User: The target is a viral nucleoside diphosphate kinase.

Its sequence: MNQRTFALVKSGAVSRGSVPRILDIIRAGGLEIVREEAVVPLSLDVAKQLYCGKEDMPYWTILMVSVTGSSGVYAMVLEGPDAVKKWRAMMGASKCDGSPTWRDTIRGRFGGPGEADNAVHGSDSPEAAEREIELFFPCVKH

The starting 75-residue minibinder: QLSEEQRDEFLEAMEEFGPDGIIEIFRALLHDNPEVFKELFESSSSMRAWMEEAMKEGDKKKAKEFQKEVDEVMQ

Computed backbone of the complex, before any changes:
Amino acid sequence: MNQRTFALVKSGAVSRGSVPRILDIIRAGGLEIVREEAVVPLSLDVAKQLYCGKEDMPYWTILMVSVTGSSGVYAMVLEGPDAVKKWRAMMGASKCDGSPTWRDTIRGRFGGPGEADNAVHGSDSPEAAEREIELFFPCVKH
Amino acid sequence: QLSEEQRDEFLEAMEEFGPDGIIEIFRALLHDNPEVFKELFESSSSMRAWMEEAMKEGDKKKAKEFQKEVDEVMQ
């Protein structure tokens, strides 16, 4: 069952040069990168749309900060079996959860100081994935 | 002025990051992308309230330095 999800490397990890290693981990995890684009910098308008519509996102301002750094972000569409769930598992928890495996997650390896710089974003549902993919990779063709 | 929901979100952030952590989050954006910082600061009353509360509760020297930096960007 091939599914697509949206994935983003956030400004902190981009600024640290982490994109190539993160891409290697994505591929090693069995997800195909079917779209990719550096967005330098991510406009505030697009960032607002990425994080809009969720009343229960208590850290919205902090999320905005995490993607609006001057180094920009790296946007991707990932494809594979159960890709939404798989990408989120690869990302890890947004903060250290005390588990010995958290340090092996992308967030554990590439996150910066403070939990606002947690390296990556991933869609939390297939419906969110469709919206976020369209936001960053709109179908503009003829 | 924070709504009740915004205040609940702020208290969760204070528990997670501490007041100095909140200051450093906003300070990092100010240094890295001052134009975006300025736009968010002007358009978001919750950001302004979070910064004000964090500066009251945090290290006074750090808060004073940050306020000076904010004033420079916003003038």

What is the site like?

Expert: It centres on a largely hydrophobic target helix bearing P58, Y59, T61, I62, M64 and V65, flanked by loops carrying D56, S70 and E115. All structures and binding effects here are computed from modelled interfaces, not measured.

User: Binder W50, in helix 4, rests against target I62. Hypothetically, would W to F at position 50 make binding worse or better?

Expert: Much better, by prediction. F50 touches target P58 as well as I62, and binder Q6 and E9 gain hydrogen bonds to the target backbone. The smaller ring may let helix 1 settle closer. This candidate becomes the running best.

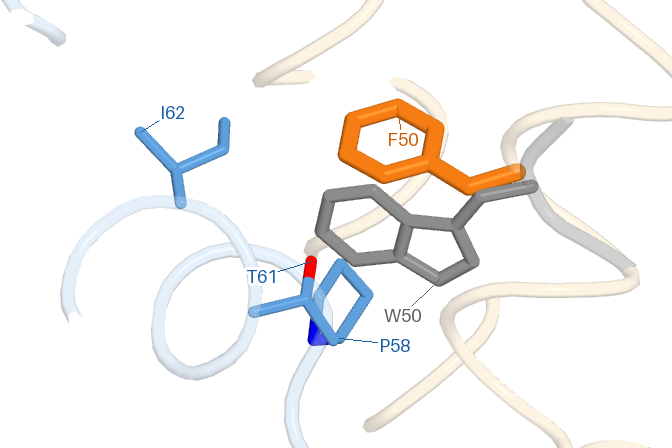
W to F at position 50, with the old side chain gray, the new one orange, and target P58, T61 and I62 blue. Throughout, dashed lines are the polar contacts of just the one model drawn; the text counts only contacts that most of the models share.

User: Binder L29 in helix 2 touches target V65, and S46 in helix 4 hydrogen-bonds to target D56's backbone. Does L to H at position 29 with S to I at position 46 at least match the running best?

Expert: Yes, it is predicted to surpass it by far, and both substitutions carry forward. H29 keeps V65 and hydrogen-bonds to target T68, while I46 lies against target D56, M57 and P58. Either the added bond or the wider nonpolar contact could be responsible.

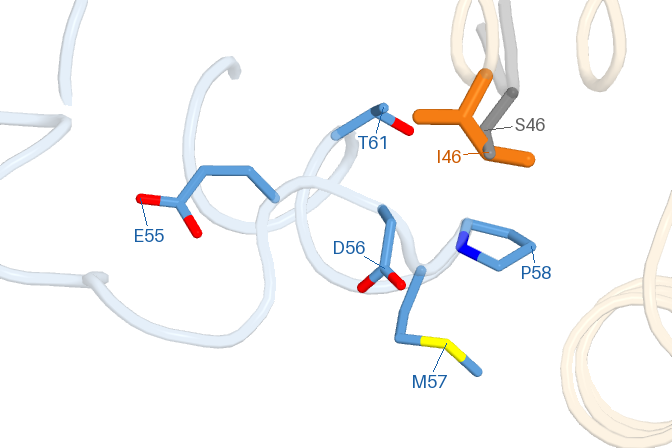
S to I at position 46, beside target D56, M57 and P58.

User: Binder F26 in helix 2 sits on target T61 and V65, while S43 in helix 3 grazes target K48. Does F to L at position 26 with S to N at position 43 weaken binding?

Expert: Yes, greatly, in the model. L26 hardly reaches T61 and V65, and N43 makes no lasting contact. Losing the ring's reach is a plausible cause, though the substitutions are not separated.

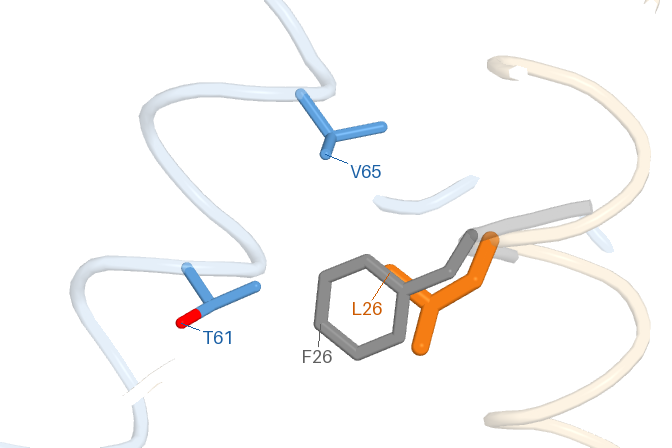
F to L at position 26, facing target T61 and V65.

User: Binder L40 in helix 3 contacts target W60 and M64, and F50 covers target P58 and I62. Is binding better after L to F at position 40 and F to Q at position 50?

Expert: No, it is predicted to be far worse. F40 adds target L44 and T61, but Q50 leaves P58 and I62 to hydrogen-bond with T61, and helix 1 loses two bonds to the target backbone. Uncovering that hydrophobic patch may outweigh the gains.

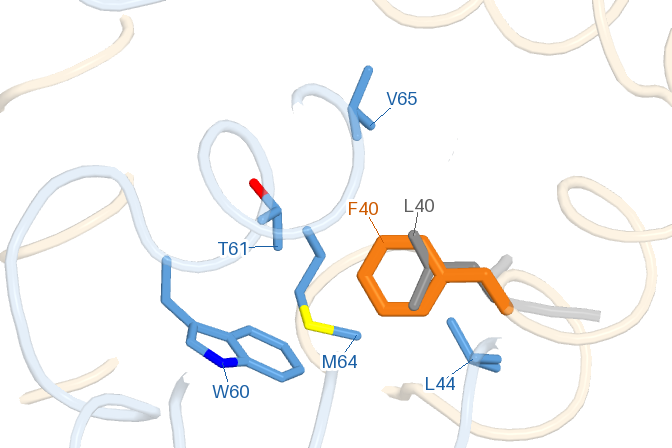
L to F at position 40, among target L44, W60, T61 and M64.

User: Binder E15 and G21, in helices 1 and 2, lack steady contacts, and M47 in helix 4 touches target T61. What are E to K at position 15, G to Y at position 21 and M to F at position 47 likely to do?

Expert: Diminish predicted binding sharply. Y21 reaches target P113, G114 and A116, F47 keeps T61, and K15 stays free. Binder E9 loses its bond to target Y59, and contacts with target M57 thin out, perhaps because the bulkier F47 shifts the fit.

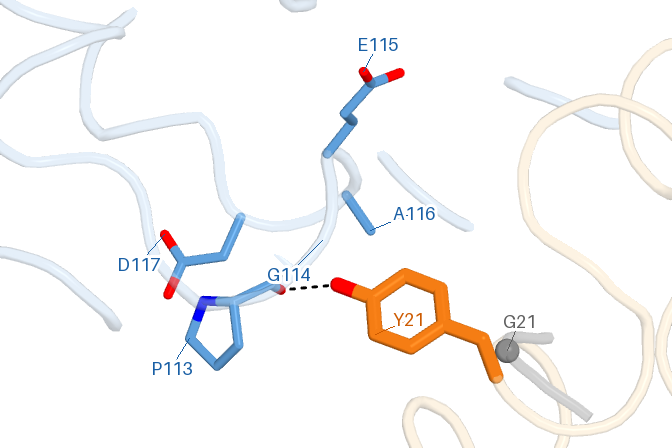
G to Y at position 21, near target P113, G114 and A116.

User: Binder F26, L40 and F50 all lean on the central target helix. Would F to R at position 26, L to A at position 40 and F to A at position 50 make binding worse or better?

Expert: Far worse, the prediction says, and no reliable bound arrangement emerges. Shrinking two hydrophobic side chains while putting a charge on a third probably dismantles the interface core.

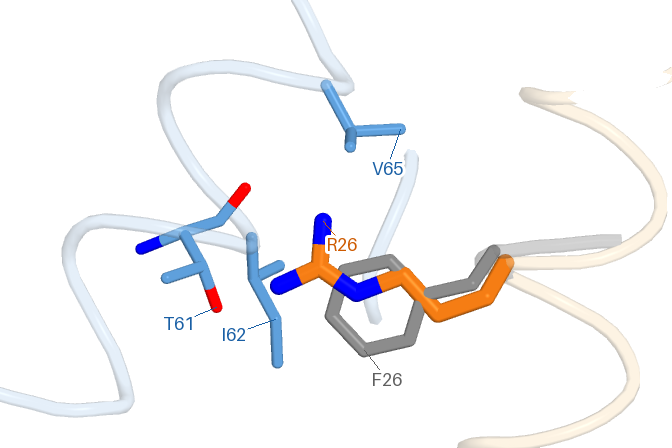
F to R at position 26, overlaid on the earlier pose beside target T61, I62 and V65.

User: Binder F41 in helix 3 has no steady target partner. Is F to Y at position 41 at least as good as the running best?

Expert: Yes, it is expected to roughly match it, but is not kept. Y41 also stays off the target, which probably explains why the hydroxyl matters little.

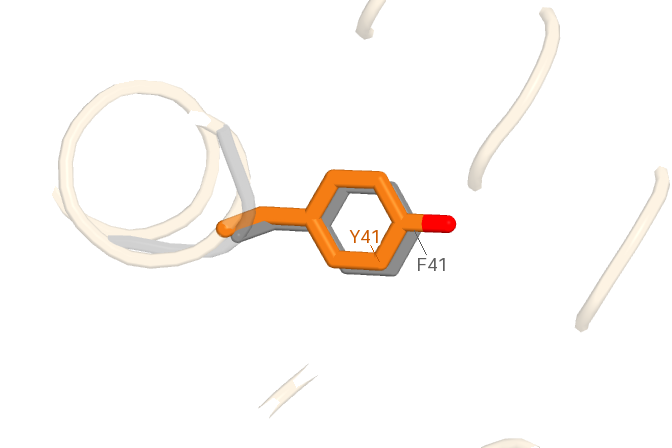
F to Y at position 41, with no target residue near enough to draw.

User: Binder E16 in helix 1 lies near the like-charged target E115, D32 in helix 2 hydrogen-bonds to target S70, and E39 in helix 3 touches target L44. Do E to R at position 16, D to L at position 32 and E to K at position 39 weaken binding?

Expert: Yes, severely by prediction, and the binder cannot be placed with confidence. Leucine cannot replace aspartate's side-chain hydrogen bonds, which may contribute, as may the two charge reversals.

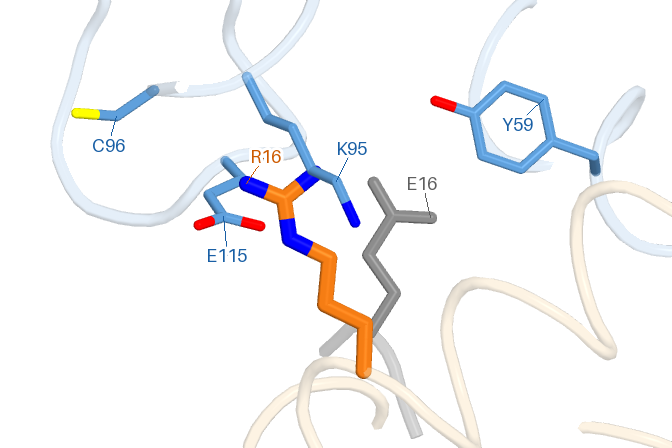
E to R at position 16, overlaid on the earlier pose near target Y59, K95 and E115.

User: Binder E5 in helix 1 touches target M57. Is binding better after E to W at position 5, or not?

Expert: Not better; it is modelled as worse. W5 touches target D56 and M57, but binder E9 loses its bond to target Y59 and binder I46 leaves M57. The large ring may displace useful contacts.

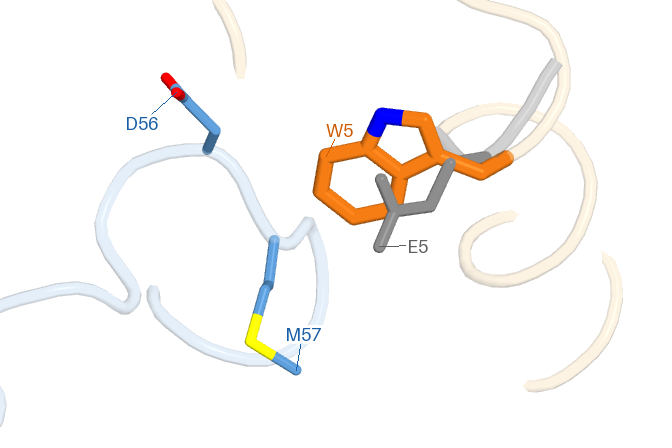
E to W at position 5, beside target D56 and M57.

User: Binder loop residue N33 hydrogen-bonds to target T68's backbone, while I46 and F50 cover target D56 to P58 and I62. What are N to S at position 33, I to M at position 46 and F to Y at position 50 likely to do?

Expert: Lower predicted binding considerably. S33 switches to target S70's backbone, M46 retains only P58, and Y50 keeps the ring's contacts. Reduced packing or a poorly accommodated hydroxyl could each cost something.

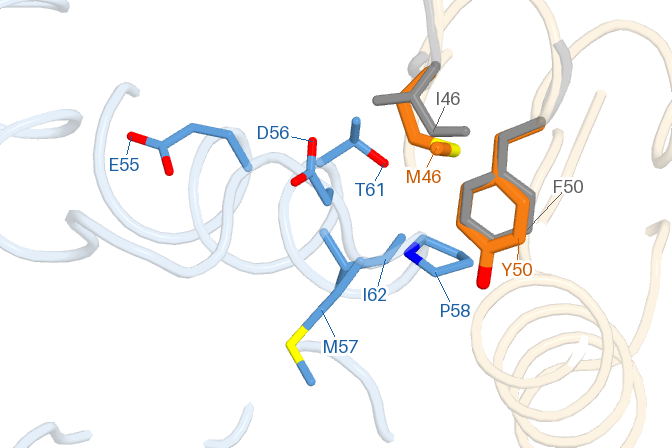
I to M at position 46 and F to Y at position 50, around target D56, M57, P58 and I62.

User: Binder D32 bonds to both the side chain and backbone of target S70. Would D to S at position 32 make binding worse or better?

Expert: Worse, in the model. S32 still hydrogen-bonds to S70 but no longer nestles against it. Aspartate's shape or charge may matter, since the bonds alone do not explain the drop.

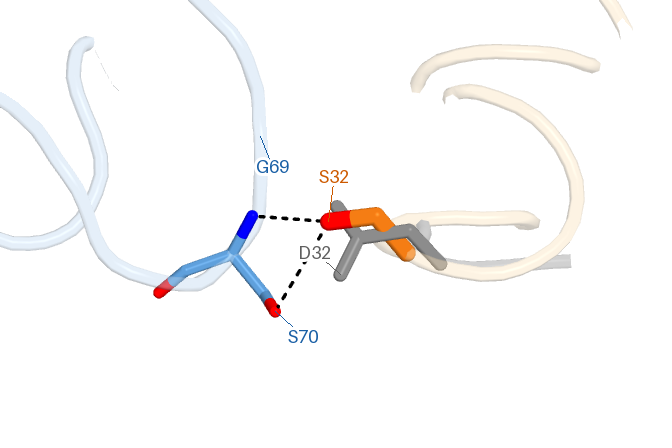
D to S at position 32, next to target G69 and S70.

User: Binder F26 covers target T61 and V65. Does F to D at position 26 clear the bar set by the running best?

Expert: No, it is predicted to fall far short, with no dependable docking. A short, charged side chain probably loses the packing and is costly to bury against valine.

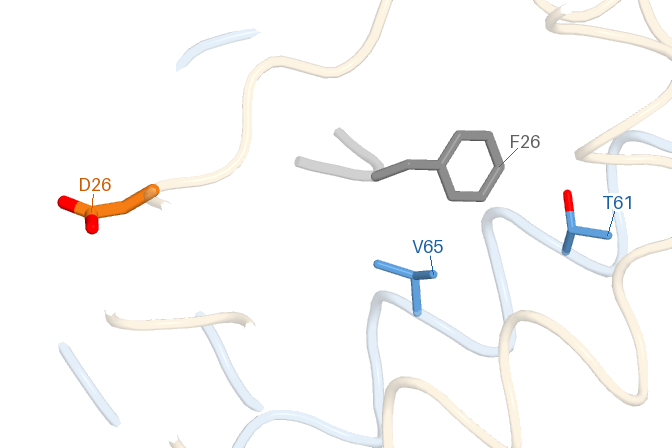
F to D at position 26, overlaid on the earlier pose by target T61 and V65.

User: Binder F17 in helix 1 contacts target Y59, I62, E115 and A116, and V36 in helix 3 meets target L44. Does F to L at position 17 with V to L at position 36 weaken binding?

Expert: Yes, the computed loss is large. L17 only brushes I62, and L36 makes just glancing contacts. Both remain hydrophobic, so shape is the likelier problem.

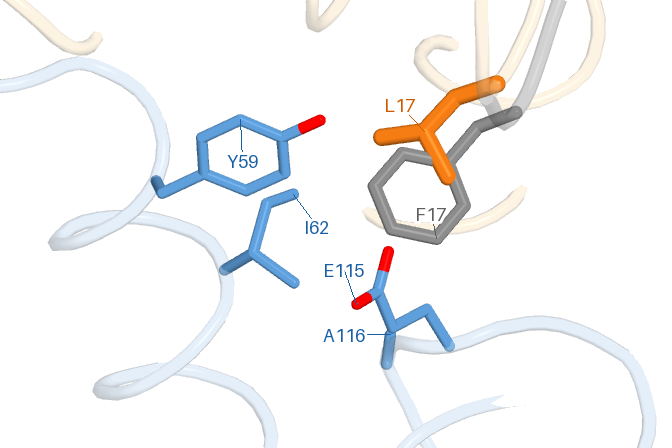
F to L at position 17, near target Y59, I62, E115 and A116.

User: Starting from those same F17 contacts, is binding better after F to W at position 17?

Expert: Predicted binding is about unchanged, so F17 stays. W17 still covers target Y59, I62 and A116, suggesting that either ring serves this patch.

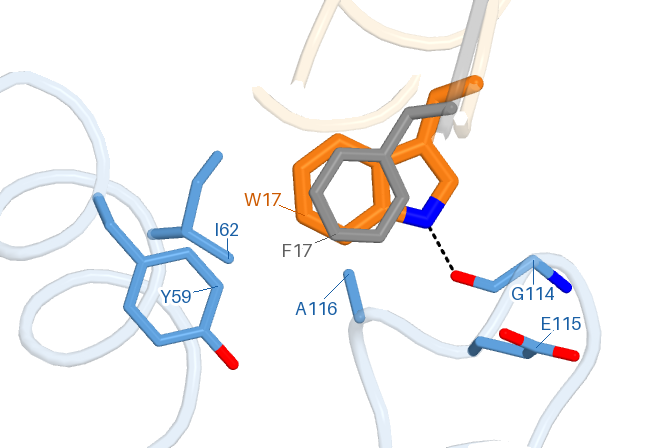
F to W at position 17, near target Y59, I62 and A116.

User: Binder A13 in helix 1 and G21 lack steady contacts, while F17 covers that patch. What are A to I at position 13, F to N at position 17 and G to Y at position 21 likely to do?

Expert: Enhance predicted binding, making this candidate the running best. N17 lets go, but I13 meets target P58, Y59 and I62, apparently taking over the ring's job. Y21 lies on target P113 and G114 and hydrogen-bonds to the backbone of P113, E115 and A116. Y21 also appears in an earlier losing candidate, so the credit belongs to the combination.

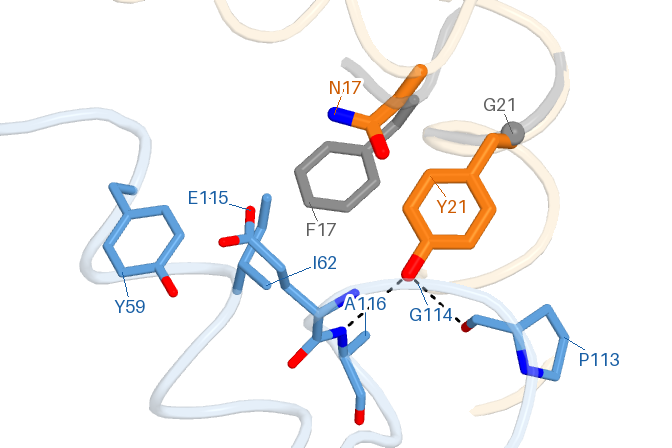
G to Y at position 21 and F to N at position 17, with target Y59, I62 and P113 to A116.

User: Binder H29 touches target V65 and hydrogen-bonds to T68. Would H to Y at position 29 make binding worse or better?

Expert: Neither appreciably, by prediction, and H29 stays. Y29 keeps both interactions and also leans on T68, so either polar ring seems to fit.

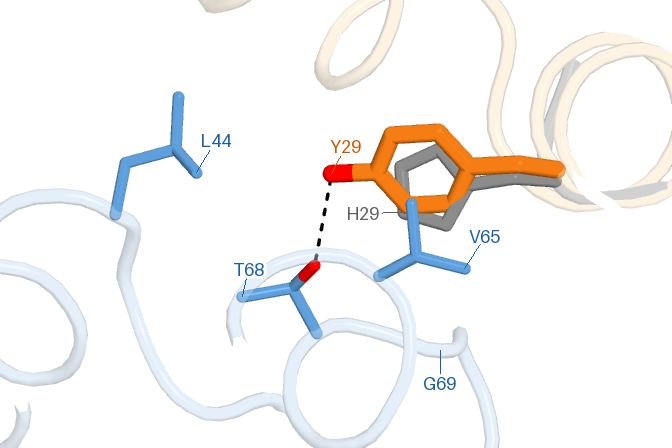
H to Y at position 29, beside target V65 and T68.

User: Binder E9 in helix 1 touches target M57 and P58 and bonds to Y59's backbone, H29 holds target V65 and T68, and I46 spans target D56 to P58. Do E to I at position 9, H to S at position 29 and I to L at position 46 together match the running best?

Expert: No, the prediction falls far short. I9 keeps only P58 and S29 only V65, while L46 preserves isoleucine's partners. The lost hydrogen bonds are plausible causes.

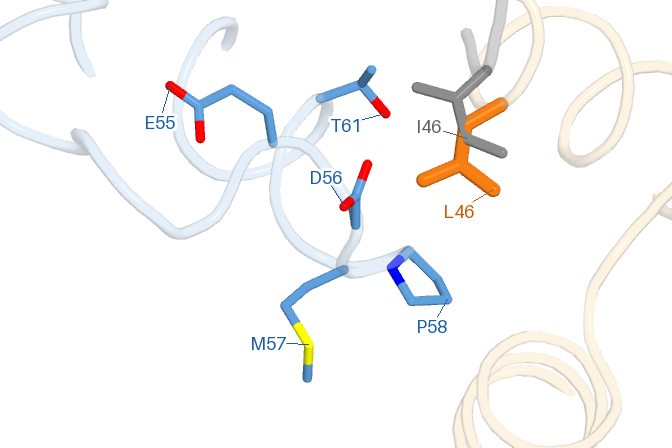
I to L at position 46, against target D56, M57 and P58.

User: Binder D32 still holds target S70. Does D to Q at position 32 weaken binding?

Expert: Yes, it is expected to. Q32 merely skims target G69 and S70, without the hydrogen bonds. Since serine also fares worse, aspartate's length and charge appear to suit this loop.

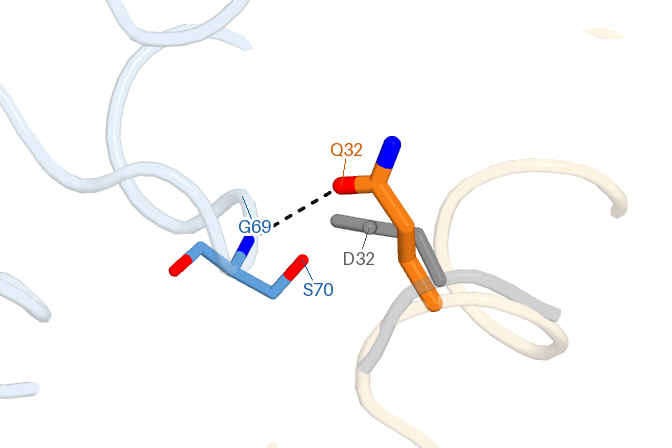
D to Q at position 32, by target G69 and S70.

User: Which candidate is best overall?

Expert: The one carrying I13, N17, Y21, H29, I46 and F50. It is predicted to bind far better than the start, with a confidently modelled interface.

Its sequence: QLSEEQRDEFLEIMEENGPDYIIEIFRAHLHDNPEVFKELFESSSIMRAFMEEAMKEGDKKKAKEFQKEVDEVMQ

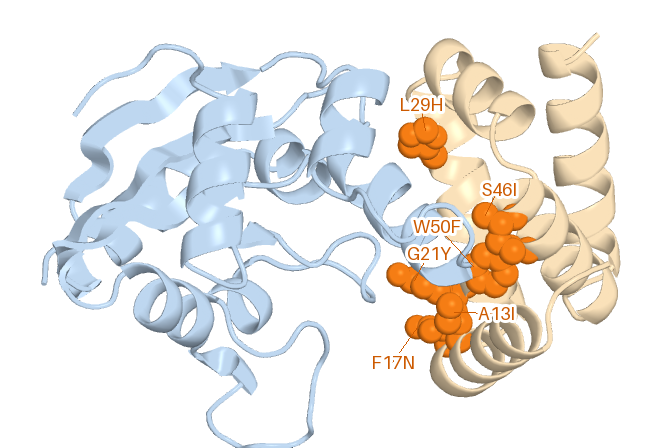
The final complex, with the target pale blue, the binder pale orange and the substituted side chains as orange spheres.

User: What does this target want from a binder?

Expert: The predictions favor hydrophobic cover along the central target helix: binder F26 on target T61 and V65, phenylalanine rather than tryptophan at 50 on target P58 and I62, and aliphatic side chains at 40 and 46. Target Y59 and I62 can be covered by a ring at binder position 17, or by I13 in combination with N17 and Y21.

Around that core, they favor hydrogen bonds from binder E9, Y21, H29 and D32 to target Y59, the P113 loop, T68 and S70, respectively. They argue against charge at binder position 26, tryptophan at 5, replacing D32, and combinations that strip hydrophobic cover or break those bonds.